# Side-chain swaps in a nanobody against a PqqD family protein

The target is a PqqD family protein from Microbacterium.

Target sequence: MSSRYAIAPEVAWVDGTDGGRAQSIAYIARLDTAQLFELKDAAWLIWVLLDEGIDTADALRTEVDTLDAVVDFGPDGIEGFLSALEQTGLLVAA

Starting nanobody, numbered sequentially along the chain: QVQLVETGGGLVQPGGSLKLSCAASGSDISSYIMGWYRQAPGKQRELVATMYYGIILHSEDSVKGRFTISRDNAKNTVYLQMNSLKPEDTAVYYCNARGIRDPGVEYWGQGTQVTVSS

A model of the two together, with the target as the first chain:
């Protein structure tokens, strides 16, 4: 059973590809702590998919496969990366 | 049980560089959010940089472009490369590990002193 995640309500972000920029970077801020984050490449892809409502590790893995993308988040996979984002306050369990 | 030992601190002149090391034992750091924090005298401990696996999650604005977090999986070690050091970087630097499989489990090193002074 995969956990569902949502972008935390105190998070704001801009896509580095907005406005014609060719950088796969999400610029993210926790408004409650003023902490800033940058997610690049594969991490950016997962973040964008989360923002689009693809909210479980299984759904994300399926979408990554559909896009023919290659991602590597270590021995704990996409699940581990999502857990790391939750622990840093960027995601909450839904 | 993870044990963390920081090394590489010292006295350095403004504009100089240091590389801090955090050697971990007891567990593979690949399953941990690894971080560097610092605490100047009379101030609260502040987050400097964190990474999960090969992904940098956070770099503090005041050190961005000057400090770089990295890791060596073969040595189970995390580094903080500090360039263009300033007197305000003077602090005790601590290594931190937070388990992604065990939320709320957190480990700290004993810290290493960095002093930037003429």
């Amino acid at each position: 059973m995969s956990s569902r995640y949502a972008i935390a309500p105190e998070v704001a972000w801009v896509d580095g590809t907005d406005g014609g920029r060719a950088q796969s970077i999400a610029y993210i801020a926790r408004l409650d702590t003023a902490q800033l984050f940058e997610l690049k490449d594969a991490a950016w892809l997962i973040w964008v998919l989360l923002d689009e409502g693809i909210d479980t590790a299984d759904a994300l893995r399926t979408e990554v496969d559909t896009l023919d993308a290659v991602v590597d988040f270590g021995p704990d996979g996409i699940e581990g990366f999502l857990s790391a984002l939750e622990q840093t306050g960027l995601l909450v369990a839904a | 049980q993870v044990q963390l030992v920081e090394t590489g601190g010292g006295l350095v002149q403004p504009g100089g560089s240091l590389k801090l090391s955090c050697a971990a034992s007891g567990s593979d750091i690949s399953s941990y959010i690894m971080g560097w924090y610092r605490q100047a005298p009379g101030k609260q401990r502040e987050l400097v940089a964190t990474m999960y696996y090969g992904i940098i999650l956070h770099s503090e604005d005041s050190v961005k472009g000057r400090f770089t977090i990295s890791r060596d999986n073969a040595k189970n070690t995390v580094y903080l490369q500090m360039n263009s050091l300033k007197p305000e970087d003077t602090a005790v630097y601590y290594c931190n590990a937070r388990g992604i499989r065990d939320p709320g489990v957190e480990y700290w090193g004993q810290g290493t002193q960095v002093t930037v002074s003429s």

Every structure and binding effect described here is a computed prediction, and none was measured in an experiment.

## 1. I100V

Predicted affinity rises with I100V, in the nanobody's CDR3. The isoleucine rests against target D76, G80 and A84, where a loop leads into a helix, and its backbone hydrogen-bonds to target S83 and Q87. Valine keeps all of this with one carbon fewer.

The contacts that change are in CDR2. Binder G54 gains a backbone hydrogen bond with target K40, and binder I55 trades target F73 for A84 and L85. Binder Y52 and Y53 let go of target G80 and P75, respectively. The smaller side chain may allow the nanobody to settle a little differently. I100V enters the working design.

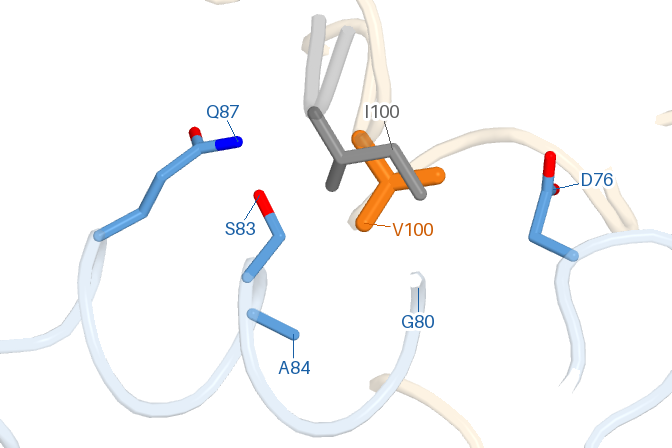
I100V beside target D76, G80, S83, A84 and Q87, with the old side chain gray, the new one orange and the target's residues blue. Each close-up shows one of several predicted models, with close polar atoms joined by dashes; the text goes by what most predictions agree on, which may be fewer bonds.

## 2. V100Y

V100Y, at the same position, is strongly disfavored by the calculation. Valine lies against target D76, G80 and A84, whereas the tyrosine variant cannot be placed reliably on the target, so there are no new contacts to read. Glycine and alanine let a partner come very close to the helix backbone, and a large ring probably has no room at that distance. Valine stays.

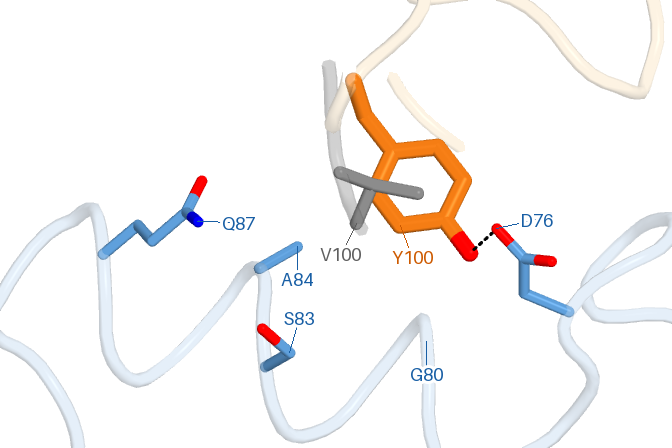
V100Y with target D76, G80, S83, A84 and Q87.

## 3. G99R

One residue earlier in CDR3, G99R is predicted to diminish binding sharply. The glycine backbone hydrogen-bonds to target Q87; arginine loses that bond and only grazes target D76. Binder S31 also loses its hydrogen bond to D76, while binder I33 and I55 part from target Q87 and A84, respectively.

An arginine near an aspartate looks attractive, but no salt bridge appears. The scattered losses suggest that a bulky side chain here disturbs how the loops sit on the helix. The working design keeps G99.

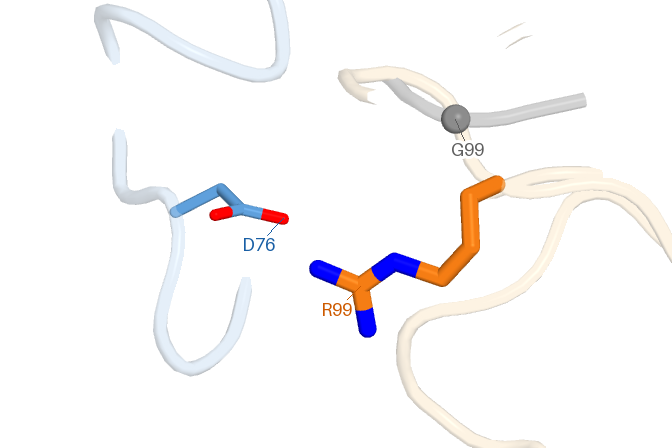
G99R with target D76.

## 4. H58Y

H58Y, in CDR2, brings a large rise in predicted affinity. In the working design, histidine makes a backbone-to-backbone hydrogen bond with L36, on a target strand. Tyrosine instead lies against the flanking target residues Q35 and F37, and its larger ring plausibly covers that amide and aromatic surface better.

Elsewhere, binder Y52 gains a hydrogen bond to the target F73 backbone and contact with G80, and binder Y53 hydrogen-bonds to target D72. The bond from binder G54 to target K40 goes, as do the contacts of binder I55 with target A84 and L85. The benefit may therefore include a wider adjustment of the pose. H58Y is carried forward.

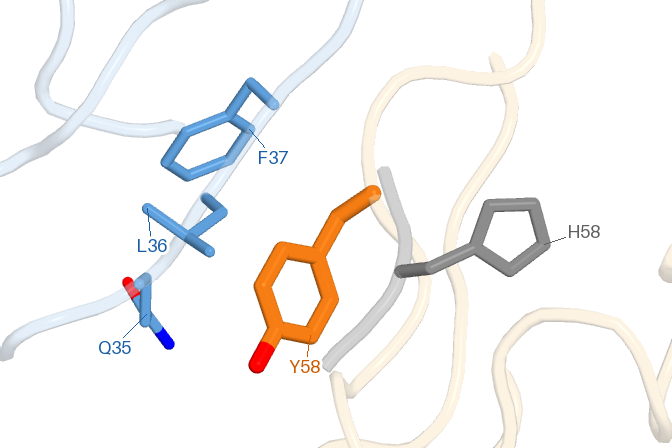
H58Y with target Q35, L36 and F37, the old binder superposed on the new pose.

## 5. I33L

Predicted affinity is essentially unchanged by I33L in CDR1. Isoleucine touches A84 and Q87 on the target helix, while leucine keeps only A84. That particular contact with Q87 seems to matter little, at least when an equally large aliphatic residue remains. With nothing gained, I33 stays.

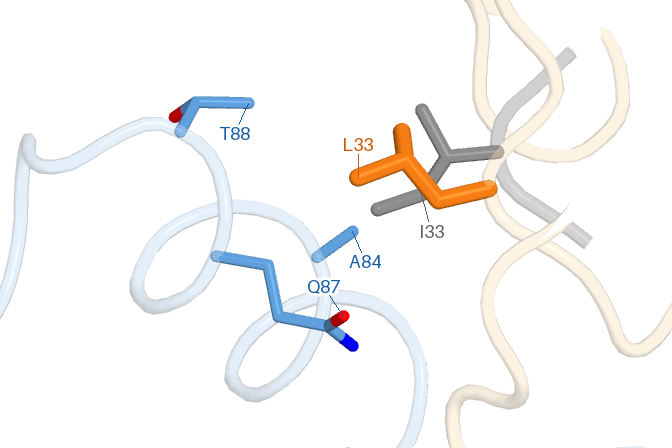
I33L with target A84, Q87 and T88.

## 6. Y52R+I56T

The calculation heavily disfavors Y52R+I56T, a pair of CDR2 swaps. Binder Y52 covers target G80, F81 and A84 and hydrogen-bonds to the F73 backbone, while binder I56 only brushes target E38. The variant yields no dependable model of the complex.

Putting a flexible, charged side chain on a largely nonpolar patch is a likely cause. However, neither swap is tested alone, so threonine may share the responsibility. Both are dropped.

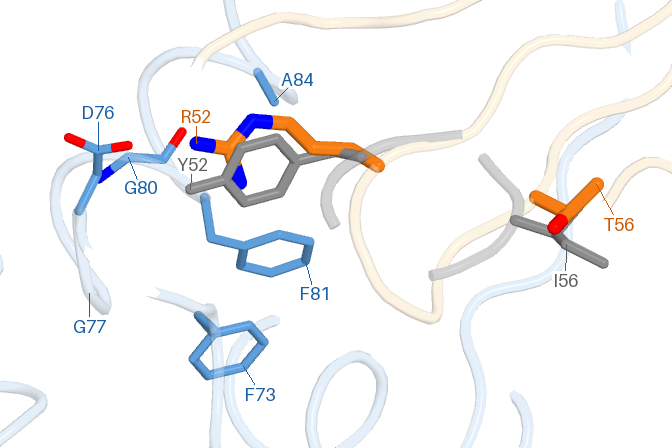
Y52R+I56T superposed on the earlier design's pose, with target F73, D76, G77, G80, F81 and A84.

## 7. V100L

With V100L, predicted affinity falls steeply. Leucine still reaches target G80 and A84 but loses D76, and the backbone hydrogen bond at this position goes to target Q87 instead of S83. Neighboring binder R101 also loses its contact with D76.

Size alone is an unlikely explanation, since isoleucine is just as large and maintains the D76 contact in the starting design. Valine and isoleucine both branch at the beta carbon, whereas leucine and tyrosine carry their bulk farther out. The site seems to prefer compact, early branching, and V100 remains.

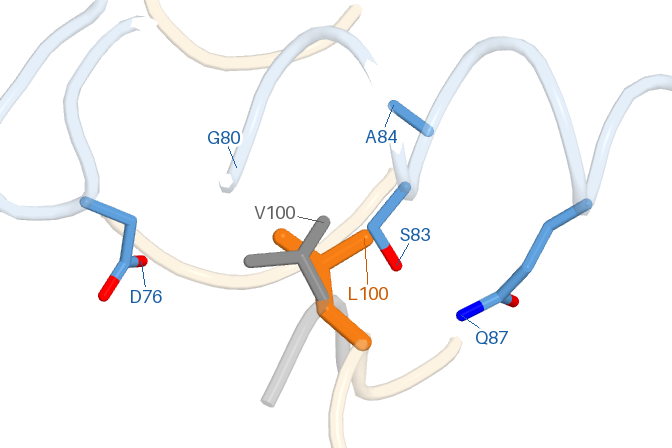
V100L with target D76, G80, S83, A84 and Q87.

## 8. S59M

S59M, in CDR2, leaves predicted binding about where it was. Serine makes only glancing contact with target L36, and methionine does no more. Extra hydrophobic length presumably earns little when it finds no surface to lie against. The swap is not kept.

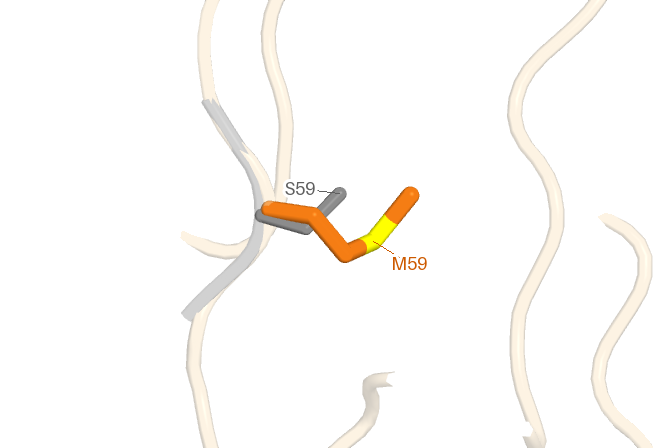
S59M, with no target residue near enough to be drawn.

## 9. Y53F

Y53F is predicted to diminish binding greatly. This CDR2 tyrosine lies along the target loop from D72 through P75 and hydrogen-bonds to D72. With phenylalanine, the calculation finds no trustworthy binding arrangement.

Only the hydroxyl is removed, which points to its polarity, and perhaps the bond to D72, as important in the current pose. A bare ring appears insufficient beside this acidic loop. The working design retains Y53.

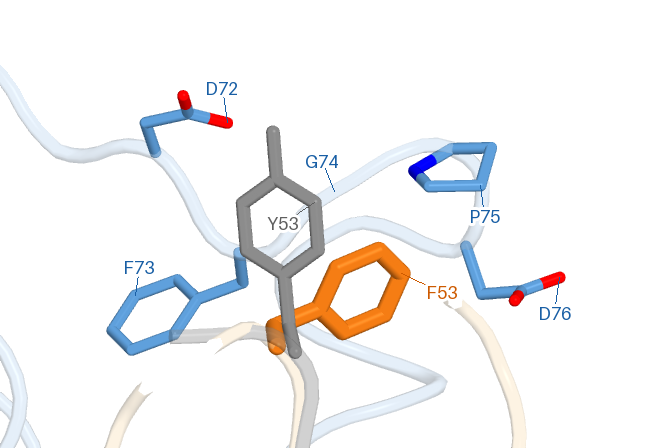
Y53F superposed on the earlier design's pose, with target D72, F73, G74, P75 and D76.

## 10. I56G

Predicted affinity falls a long way with I56G in CDR2. Isoleucine scarcely meets target E38, yet the glycine variant has no reliable placement, so direct contacts do not explain the loss. One possibility is that a beta-branched residue helps hold this stretch in an extended shape, which glycine would loosen. I56 is retained.

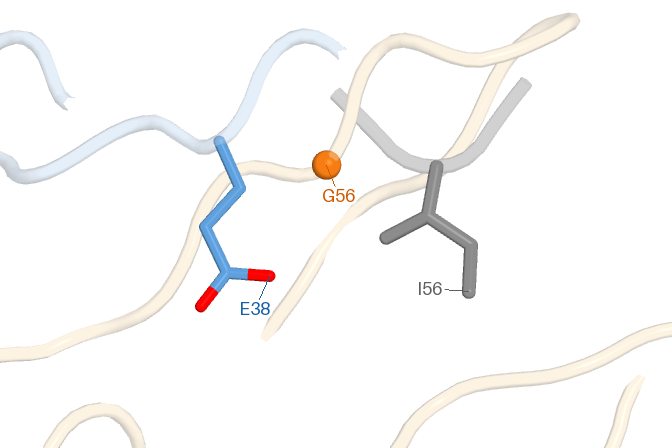
I56G with target E38.

## 11. Y58S

Y58S is strongly disfavored in the calculation. Tyrosine spans target Q35 and F37, while serine touches only F37. Together with the earlier step from histidine, this suggests that the strand rewards a broad side chain here, and that a hydroxyl without the ring is a poor substitute. Y58 stays.

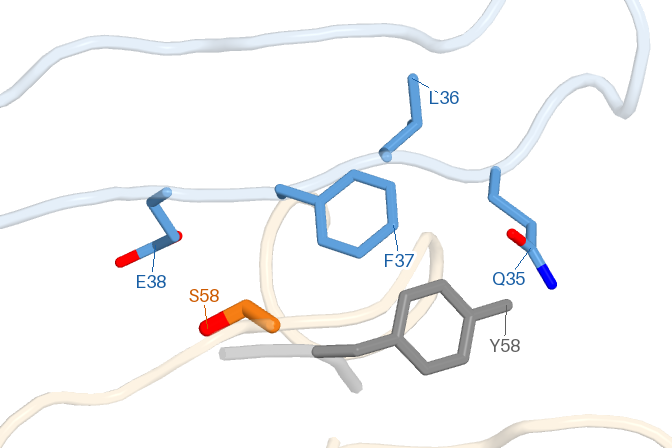
Y58S with target Q35, L36, F37 and E38.

## 12. Y52D+Y53W

The double swap Y52D+Y53W sends predicted affinity sharply down. In the working design, binder Y52 covers target G80, F81 and A84 and bonds to the F73 backbone, while binder Y53 follows the target loop and bonds to D72. No convincing complex emerges once both are replaced.

Aspartate would bring negative charge to a nonpolar patch with acidic neighbors, and tryptophan is bulkier than tyrosine and lacks its hydroxyl. Either could be harmful, and this variant cannot separate them. Neither is adopted.

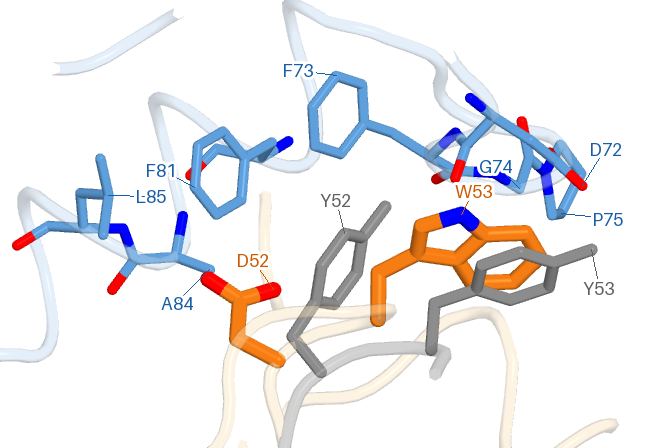
Y52D+Y53W superposed on the earlier design's pose, with target D72, F73, G74, P75, F81, A84 and L85.

## 13. Y53R+G104N

Y53R+G104N, spanning CDR2 and CDR3, is predicted to diminish binding severely. Binder Y53 has its ring along target D72 to P75, whereas binder G104 just skims target Q87. The variant cannot be positioned with confidence.

Arginine could in principle pair with D72, but it would not reproduce the shape of tyrosine. Given the phenylalanine result, position 53 is the stronger suspect, although this pair alone cannot establish that. The working design is unchanged.

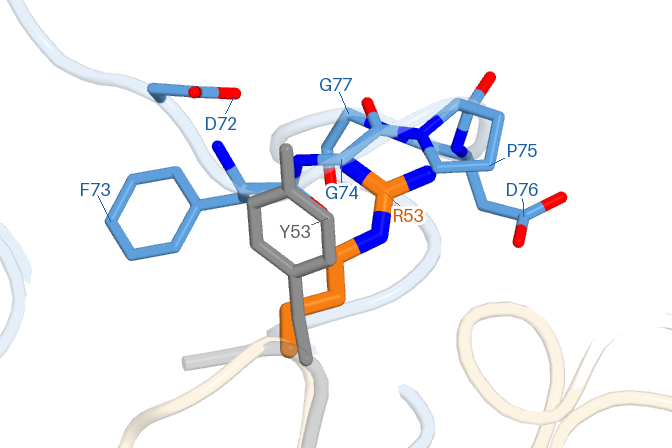
Y53R, with the variant superposed on the earlier design's pose, beside target D72, F73, G74, P75, D76 and G77.

## 14. G104N

On its own, G104N is about neutral for predicted affinity. The faint contact of glycine with target Q87 disappears and asparagine finds no stable partner, while binder V100 gains a backbone hydrogen bond to Q87. Since this swap is tolerated, Y53R is the likely source of the previous loss. G104 stays.

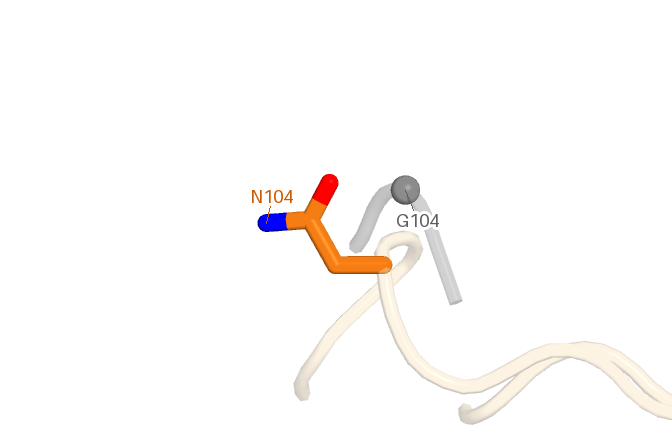
G104N, with no target residue close enough to show.

## 15. S30L+L57N

S30L+L57N is predicted to boost binding. In CDR1, serine 30 rests on target P75, while leucine only grazes D76. In CDR2, leucine 57 has marginal contacts with target F37, L39, F81, A84, L85 and T88. Asparagine replaces these with a hydrogen bond to target Q35 and firmer contact with F37.

Binder G54 regains its backbone bond with target K40, binder I55 meets target L39, and binder Y53 reaches target F81. In exchange, Y53 leaves target D72, hydrogen bond included, and binder Y52 loses its bond to the target F73 backbone. The D72 bond is thus dispensable in this arrangement.

CDR2 appears to shift toward the target strand, where a defined polar contact may be worth more than several loose nonpolar ones. That hints at L57N, but neither swap is isolated. Both join the working design.

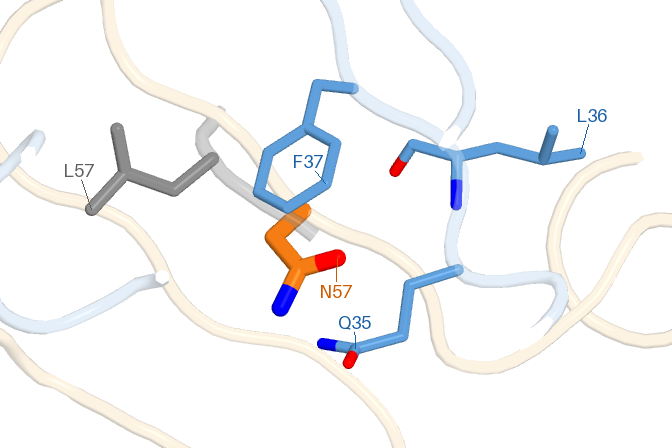
L57N with target Q35, L36 and F37, the old binder superposed on the new pose.

## 16. I56M+R101S

Predicted affinity falls with I56M+R101S. Binder I56 now makes a backbone-to-backbone hydrogen bond with target E38 and leans on K40; methionine keeps both and adds packing against E38. In CDR3, arginine 101 lies against target D76 and E79, whereas serine hydrogen-bonds to D76 and no longer reaches E79.

Removing a positive charge beside two acidic residues may be costly, and so may losing beta branching in a segment paired with a strand. The two effects cannot be told apart, and neither swap is kept.

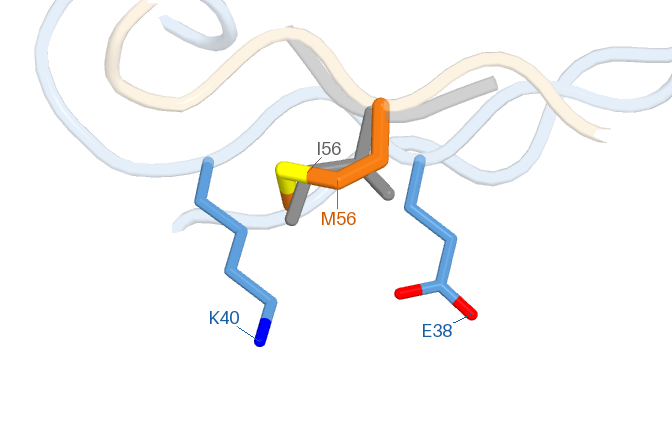
I56M with target E38 and K40.

## The final design and what the target wants

The best design is variant 15, carrying S30L+L57N+H58Y+I100V. Its predicted binding is far better than that of the starting nanobody, and its interface is modelled with confidence.

Final sequence: QVQLVETGGGLVQPGGSLKLSCAASGSDILSYIMGWYRQAPGKQRELVATMYYGIINYSEDSVKGRFTISRDNAKNTVYLQMNSLKPEDTAVYYCNARGVRDPGVEYWGQGTQVTVSS

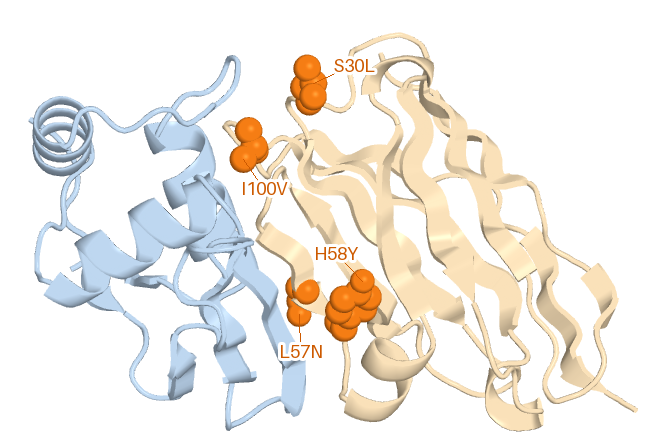
The whole final complex, with the target pale blue, the binder pale orange and the side chains that differ from the start as orange spheres.

Along the target strand from Q35 to K40, the predictions favor a CDR2 that pairs backbone to backbone: binder G54, I56 and Y58 bond with target K40, E38 and L36, respectively. Tyrosine is preferred to histidine or serine at 58, although its packing on Q35 and F37 is absent from the final model. There, binder N57, favored together with L30, takes up those residues. Framework K64 adds a salt bridge to target E38.

On the target helix and the loop before it, the predictions favor keeping tyrosines at binder 52 and 53, with hydrophobic I55 joining them around target F81. In CDR3 they favor glycine at 99 and a small, beta-branched valine at 100, close against target G80 and A84. Binder R101 beside target D76 and E79 seems worth keeping, though it is never changed alone.

The calculations argue against tyrosine or leucine at 100, arginine at 99, glycine at 56, serine at 58 and removal of the Y53 hydroxyl. The swaps tried at 33, 59 and 104 make little predicted difference on their own.